Q: The target is a putative copper-exporting P-type ATPase A from archaea, possibly just one domain of it, with this sequence: MSKIKLTIEGMHCASCASNVERAVKKVRGVKDVTVSLMTNKCFVEMENADKEEIKKAVSKVGYKVVEVEE
The binder is a nanobody that starts as: QVQLVESGGGLVQAGGSLRLSCAASGRTDIIYAMGWFRQAPGKEREFVAAIRLDGGSTYYADSVKGRFTISRDNAKNTVYLQMNSLKPEDTAVYYCAAMDLVTSRYSDEELYAYWGQGTQVTVSS

Predicted structure:
């Protein structure tokens, strides 16, 4: 089980945060997702998940990952 | 920056009903879920019900399922807990709580950042 923290630009409303949570949760290997609009952070717990697939999932719903921390 | 005010508590006979209200004020634009917890004398606080504000999905503890209904006012940042078929074991202080996170862990009280002061519900036999 590993954890990463994404900083995401472009989330300005409740539905923005919900779209990100839903999109990231669908990536293979992602086990839990928590999104904070207030801090622009997305916390991901995962096993054998590809970080690039997670970044791509966020991009597909219209937002930009500007930082990834492990 | 979020204030929660509960109302609607009181004394009711077993089998009766009460409706609790929780009004949110302040920075309500950051709230993604609201819920109810309760604490009976000598017991730990426990999850009762929650509702997501982004689509209205609801969640209930097994002990209240079928008897309690959580709902929200679409025009206001107010949630309600309709409590039917009340039992003496429902006697507790009921707390409204709000979450500024989007998560599926709605029963985890540690994820709720904002709490009301509580309202007493007493169910007599």
């Amino acid at each position: 089980m590993s954890k990463i923290k994404l900083t995401i630009e472009g989330m300005h409303c409740a539905s923005c945060a919900s779209n990100v949570e839903r999109a990231v949760k669908k990536v293979r290997g992602v086990k839990d997702v928590t999104v904070s609009l207030m801090t622009n952070k997305c916390f991901v717990e995962m096993e054998n998940a590809d970080k690039e697939e997670i970044k791509k999932a966020v991009s597909k719903v219209g937002y930009k990952v500007v930082e990834v921390e492990e | 920056q979020v204030q929660l005010v509960e109302s609607g508590g009181g004394l009711v006979q077993a089998g009766g009903s009460l409706r609790l209200s929780c009004a949110a004020s302040g920075r309500t634009d950051i709230i993604y879920a609201m819920g109810w917890f309760r604490q009976a004398p000598g017991k730990e606080r426990e999850f009762v019900a929650a509702i997501r504000l982004d689509g209205g999905s609801t969640y209930y503890a097994d002990s209240v399922k079928g008897r309690f209904t959580i709902s929200r006012d679409n025009a206001k940042n107010t949630v309600y807990l309709q409590m039917n078929s009340l039992k003496p074991e429902d006697t507790a202080v009921y707390y409204c709580a709000a979450m500024d996170l989007v998560t599926s862990r709605y029963s985890d009280e540690e994820l709720y950042a904002y709490w009301g002061q509580g309202t007493q519900v007493t169910v007599s036999s």
How does it sit on the target?

A: It has no reliably predicted position. All structures and binding changes here come from a model's assessment of each variant's interface, not from measurement. Residues are numbered sequentially along each chain, not by an antibody scheme, and substitutions are always in the binder.

Q: Explain what p.Tyr114Arg does to binding.

A: It is predicted to impair binding. This CDR3 substitution trades an aromatic ring for a flexible positive side chain. Neither version settles on the target, so no contacts explain the drop. The starting design stays.

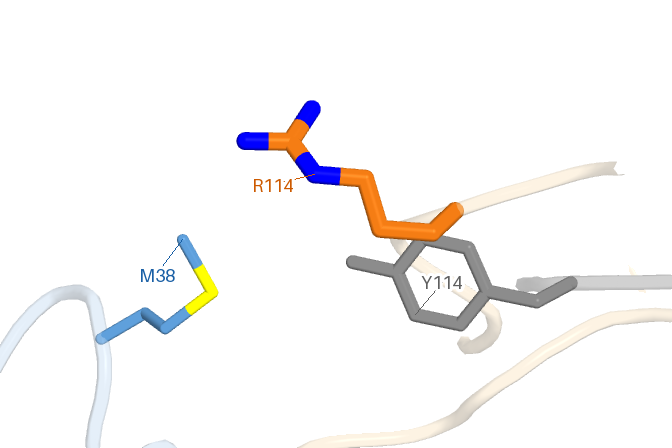
The p.Tyr114Arg substitution near target Met38, with the old side chain gray, the new one orange and target residues blue. Each close-up shows one of several predicted models, with close polar atoms joined by dashes; the discussion ignores those that don't recur across predictions.

Q: Hypothetically, would p.Ile30Arg + p.Asp100Pro + p.Leu111Tyr make the binder worse or better?

A: Worse, by prediction. CDR1 gains a positive charge, while CDR3 gains a rigid proline and an aromatic ring. The placement remains uncertain and no single substitution can be blamed. The set is dropped.

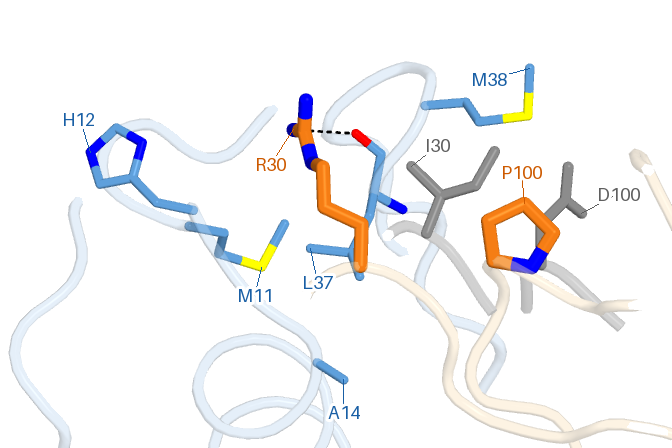
The p.Asp100Pro and p.Ile30Arg substitutions, with target Met11, His12, Ala14, Leu37 and Met38.

Q: Would you expect p.Ile30Arg + p.Leu101Thr + p.Tyr106Leu to help it engage the target?

A: Yes, the predicted gain is large, and this becomes the best design so far. A definite pose emerges: Arg30 in CDR1 rests against target Leu37, and Thr101 in CDR3 against target Ser36. Leu106 makes no consistent contact. Threonine is compact and favors extended backbones, which may help CDR3 lie along the target's strand, but the credit belongs to the set.

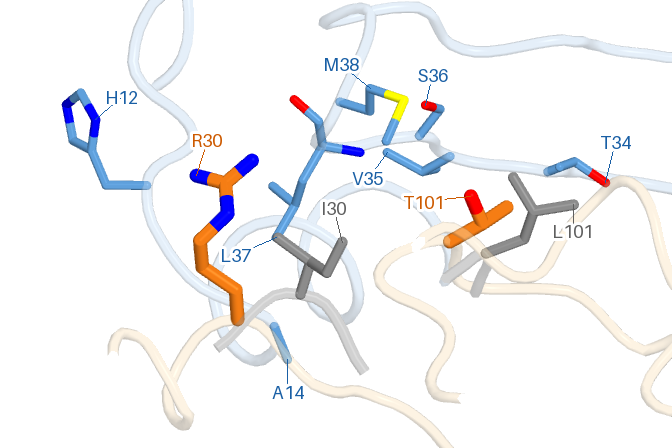
The p.Leu101Thr and p.Ile30Arg substitutions, with target residues including Ser36 and Leu37.

Q: Quick sanity check on p.Thr103Tyr: gain, loss or wash?

A: A large predicted loss, so it is discarded. Thr103 in CDR3 both hydrogen-bonds to target Thr34 and nestles against it. With tyrosine, the pose becomes unreliable. Its hydroxyl sits at the far end of a bulky ring, probably unable to reproduce that short-range fit.

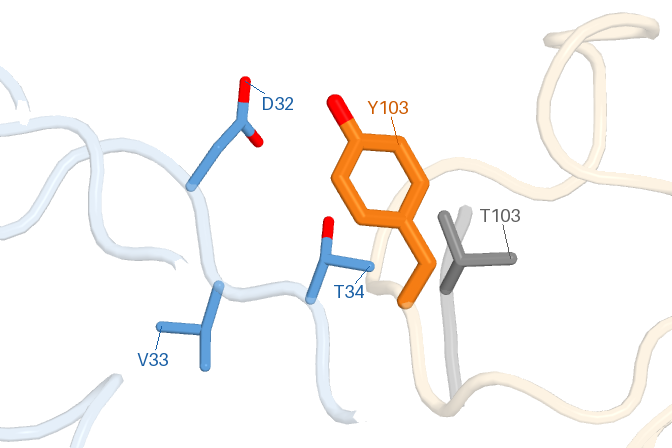
The p.Thr103Tyr substitution, with target Asp32, Val33 and Thr34.

Q: Is the p.Asp100Pro variant a stronger binder than the best design so far?

A: No, it is predicted to be much weaker and is not kept. Asp100 makes a backbone hydrogen bond with target Leu37, whereas proline only grazes target Met38. The binder's Asp29 also loses its backbone bond to target Ala14, and Arg105 its bond to target Thr34.

New contacts appear: binder Tyr32 bonds to the backbone of target Ala14, Arg52 forms a salt bridge with target Glu21, and Arg105 leans on target Asp32. The binder seems to shift, gaining too little to replace the backbone pairing.

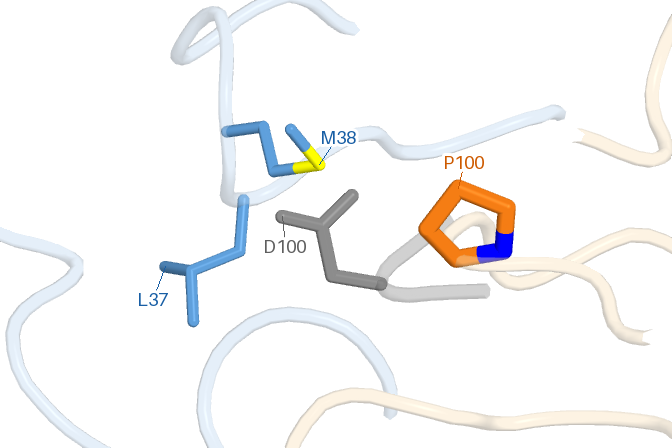
The p.Asp100Pro substitution, with target Leu37 and Met38.

Q: If you tried p.Ile31Phe + p.Tyr32Ala + p.Asp54Met, what would you anticipate?

A: A steep predicted decline, so the set is left behind. The original residues only brush the target's helix: Ile31 at target Ala14, Tyr32 at target Ala14 and Ser18, and Asp54, in CDR2, at target Ser18. The variant has no dependable pose. Moving bulk around CDR1 could reshape that loop, though the individual effects cannot be separated.

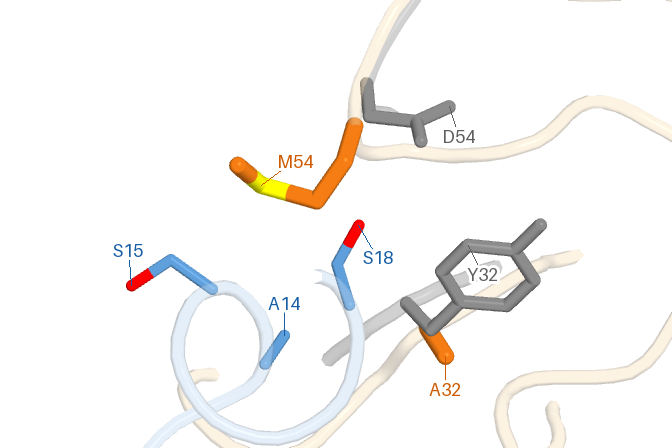
The p.Asp54Met and p.Tyr32Ala substitutions, with target Ala14, Ser15 and Ser18.

Q: Explain what p.Ile31Trp does to binding.

A: It severely impairs predicted binding and is rejected. Ile31 makes only slight contact with target Ala14, yet tryptophan leaves the whole placement uncertain. So light a contact hardly explains that. Isoleucine may instead support the shape of CDR1.

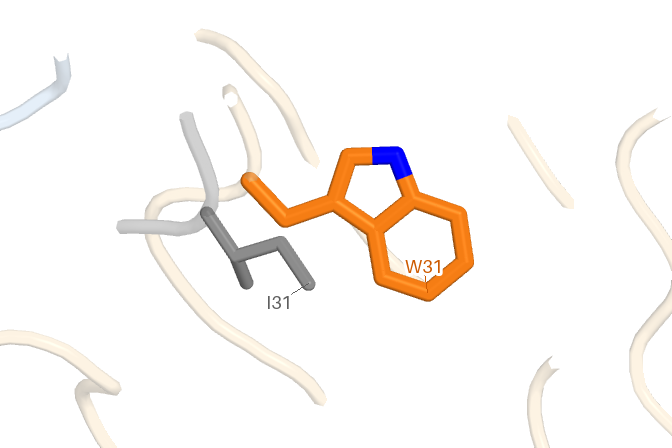
The p.Ile31Trp substitution, with no target residue close enough to be drawn.

Q: Hypothetically, would p.Ile31Asp + p.Thr101Ala + p.Ser104Gly make it worse or better?

A: Much worse in the model, which no longer places it reliably, so nothing is kept. Aspartate puts a charge at a hydrophobic position, alanine trims the side chain lying against target Ser36, and glycine may loosen CDR3 where Ser104 skims target Asp32. Any of these could contribute.

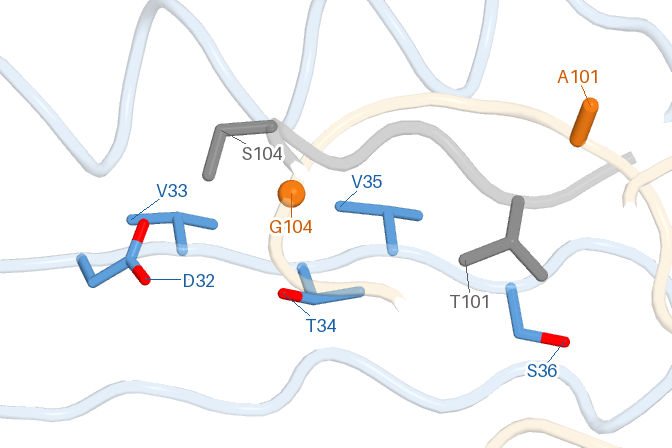
The p.Thr101Ala and p.Ser104Gly substitutions, with target Asp32 through Ser36.

Q: Would you expect p.Asp29Trp to help engagement?

A: No, it is predicted to hinder it, and Asp29 stays. Tryptophan preserves this CDR1 position's backbone hydrogen bond with target Ala14 and presses against target Cys13. However, binder Arg105 loses its bond to target Thr34. Added bulk at one end may disturb the fit at the other.

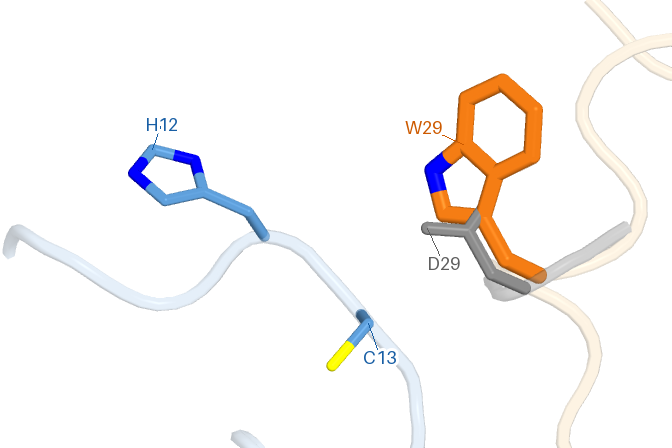
The p.Asp29Trp substitution, with target His12 and Cys13.

Q: Quick sanity check on p.Ile31Met: gain, loss or wash?

A: A heavy predicted loss, and Ile31 is retained. The light touch on target Ala14 gives way to an unsettled pose. Methionine is hydrophobic and similar in size, but unbranched and flexible. Together with the other replacements here, this suggests that isoleucine's particular shape matters.

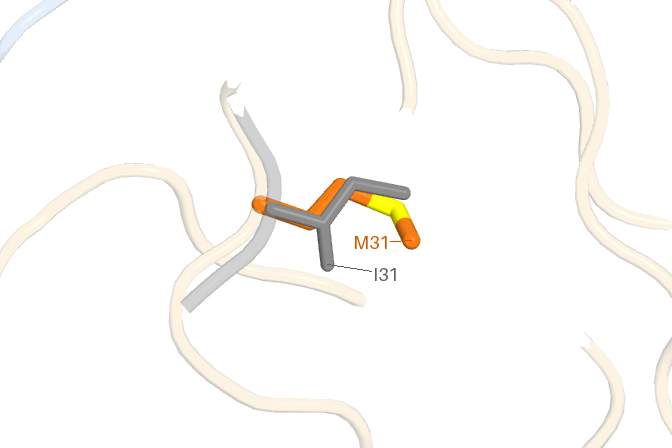
The p.Ile31Met substitution, with no target residue near enough to show.

Q: Is the p.Arg30Tyr + p.Ser104Tyr + p.Ala113Met variant stronger than the best design so far?

A: No, it is modelled as far weaker and is set aside. Beforehand, Arg30 lies against target Leu37, while Ser104 and Ala113 lightly touch target Asp32 and Met38, respectively. Afterward, no pose is trustworthy. Enlarging the small residues may crowd the interface, or losing the arginine may matter more.

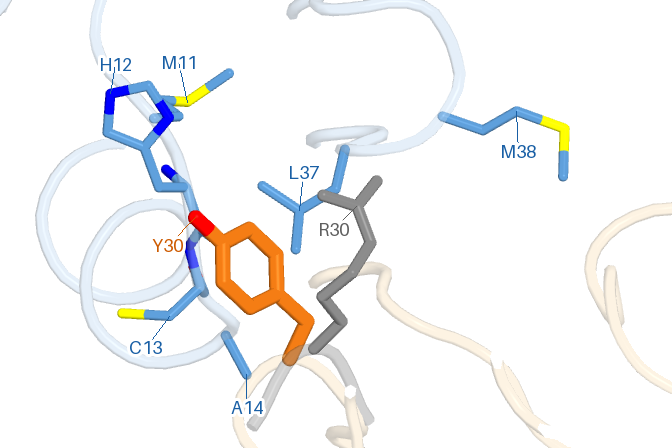
The p.Arg30Tyr substitution laid onto the earlier design's pose, with target residues including His12 and Leu37.

Q: If you tried p.Leu111Tyr, what would you anticipate?

A: A predicted improvement, making this the best design so far. Leu111 has no lasting target contact, while tyrosine just reaches target Thr34. Meanwhile, binder Arg105 exchanges its hydrogen bond to that threonine for salt bridges with target Asp32 and Glu45. The benefit may be largely indirect, with the ring helping to orient arginine toward this acidic patch.

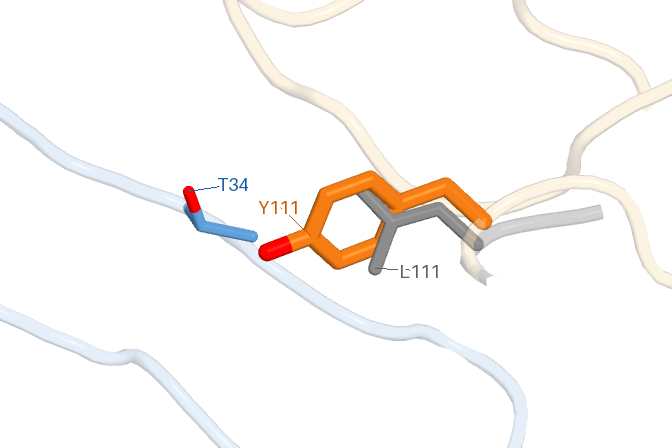
The p.Leu111Tyr substitution, with target Thr34.

Q: Explain what p.Arg27Asn + p.Arg30Phe + p.Val102Met does to binding.

A: It greatly impairs predicted binding, leaving no clear pose, and is discarded. Each original residue engages the target. Arg27 bonds to the backbone of target His12, and Arg30 lies against target Leu37. Val102 fits against target Ala17 and Glu21 while pairing its backbone with target Val35. Shortening Arg27, removing the CDR1 charges or lengthening Val102 could each be responsible.

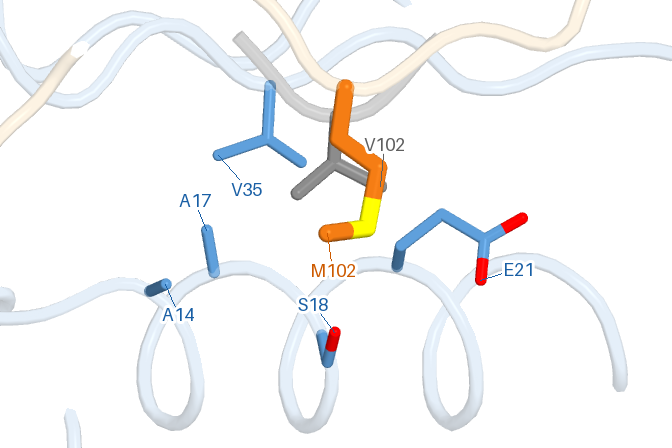
The p.Val102Met substitution, with target Ala14, Ala17, Ser18, Glu21 and Val35.

Q: Hypothetically, would p.Asp54Ser make it worse or better?

A: Neither, as far as the prediction goes, so Asp54 remains. Aspartate only grazes target Ser18, and serine makes no regular contact. This CDR2 position appears peripheral, with its charge contributing little.

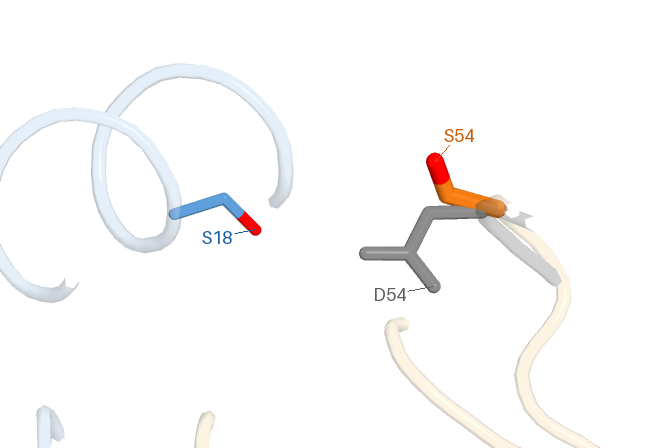
The p.Asp54Ser substitution, with target Ser18.

Q: Would you expect p.Asp100Leu + p.Thr101Ser + p.Tyr111Asn to help engagement?

A: No, it should hinder it greatly, and the set is dropped. Leu100 keeps the backbone bond with target Leu37, but packs against target Met38 instead of Leu37. Ser101 only skims target Thr34, Val35 and Ser36, where threonine sits snugly on Ser36. Asn111 loses touch with target Thr34.

Binder Arg30 gains a bond to the backbone of target Leu37, while Asp29 loses its packing against target Cys13. Looser packing is a plausible cause, though no substitution is isolated.

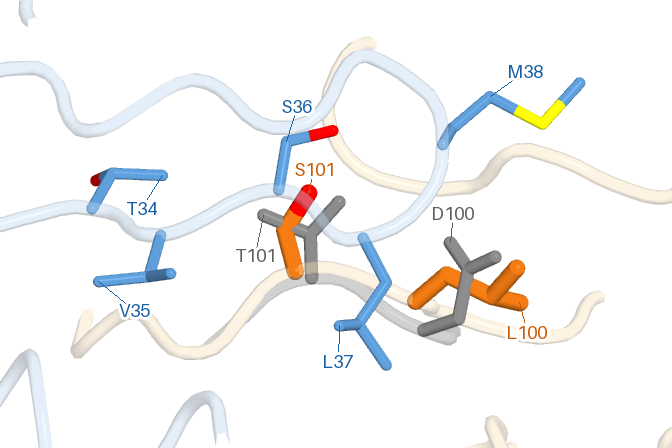
The p.Asp100Leu and p.Thr101Ser substitutions, with target Thr34 through Met38.

Q: Quick sanity check on p.Val102Ile: gain, loss or wash?

A: A large predicted loss, so Val102 stays. Isoleucine retains the packing against target Ala17 and Glu21 and the backbone bond with target Val35, and even adds packing against that valine. The contacts do not explain the result. Perhaps the space between helix and strand is too tight for anything larger, which would also fit the methionine variant.

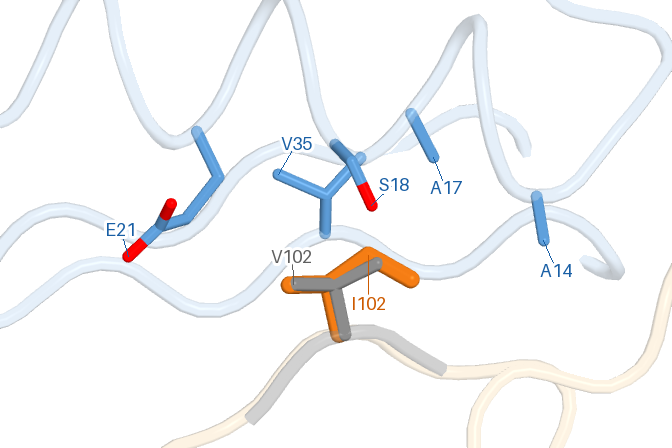
The p.Val102Ile substitution, with target Ala14, Ala17, Ser18, Glu21 and Val35.

Q: With Tyr111 present, is the p.Asp100Pro variant stronger than the best design so far?

A: Yes, it is predicted to be stronger and is carried forward. This time proline keeps the backbone bond with target Leu37, presumably through its carbonyl, since it has no amide hydrogen. Its packing shifts from target Leu37 to Met38. Binder Ala113 also settles against target Met38, and Arg30 gains bonds to the backbones of target His12 and Leu37.

The earlier variant with proline alone differs only in having Leu111. Tyr111 may steady the pose enough for proline's rigidity to become useful.

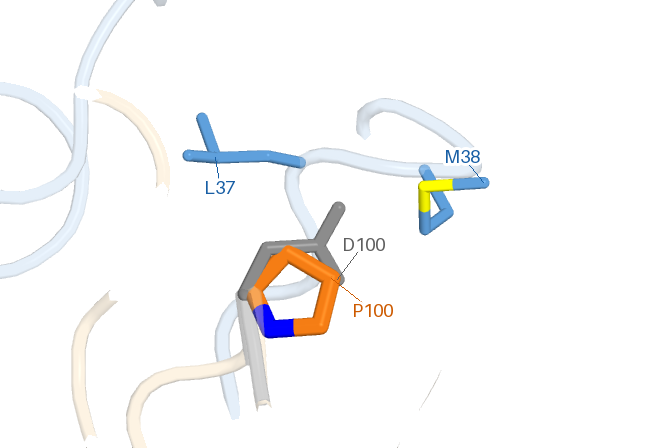
The p.Asp100Pro substitution, with target Leu37 and Met38.

Q: If you tried p.Tyr111Glu, what would you anticipate?

A: A sharp predicted decline, so tyrosine is kept. Tyr111 by now rests against target Thr34, and glutamate gives up that contact. Binder Thr103 also loses its packing there, Ser104 its hydrogen bond to target Asp32, and Arg105 its salt bridge with target Glu45. The ring probably braces this region, as the leucine and asparagine variants also suggest, and a negative charge may suit the acidic patch poorly.

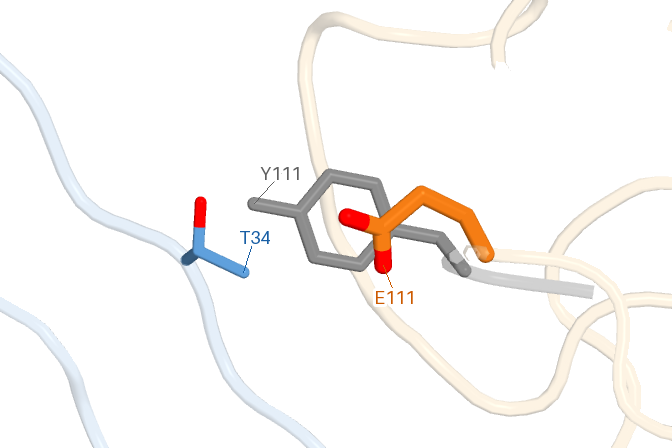
The p.Tyr111Glu substitution, with target Thr34.

Q: Which design comes out best overall?

A: The one carrying p.Ile30Arg + p.Asp100Pro + p.Leu101Thr + p.Tyr106Leu + p.Leu111Tyr. It has a confidently modelled interface and far better predicted binding than the start. Its sequence is: QVQLVESGGGLVQAGGSLRLSCAASGRTDRIYAMGWFRQAPGKEREFVAAIRLDGGSTYYADSVKGRFTISRDNAKNTVYLQMNSLKPEDTAVYYCAAMPTVTSRLSDEEYYAYWGQGTQVTVSS

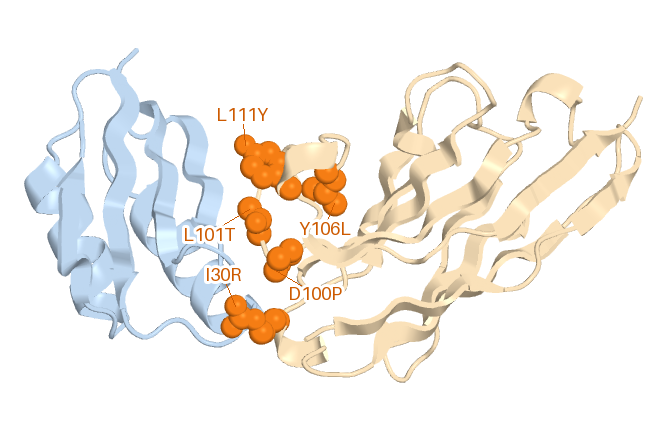
The final complex, with the target pale blue, the binder pale orange and side chains that differ from the start as orange spheres.

Q: What does this target want from a binder?

A: The predictions favor a CDR3 lying along the target's strand, with backbone bonds from binder Pro100 to target Leu37 and from Val102 to target Val35. Compact, branched side chains suit this stretch: Thr101 against target Ser36, Val102 against the helix at target Ala17, Ser18 and Glu21, and Thr103 bonding to target Thr34.

At one end, binder Ser104 bonds to target Asp32, positive Arg105 pairs with target Asp32 and Glu45, and aromatic Tyr111 covers target Thr34. At the other, Pro100 and Ala113 meet target Met38, the long Arg27 and Arg30 reach the target's loop backbone, and Asp29 holds target Cys13 and Ala14.

The predictions argue against extra bulk at binder positions 29, 102 and 103, replacing Ile31, or an acid at 111. They also favor judging substitutions in context: Pro100 helps only with Tyr111 present, and even those two with Arg30 fare worse than the start when Thr101 and Leu106 are both absent.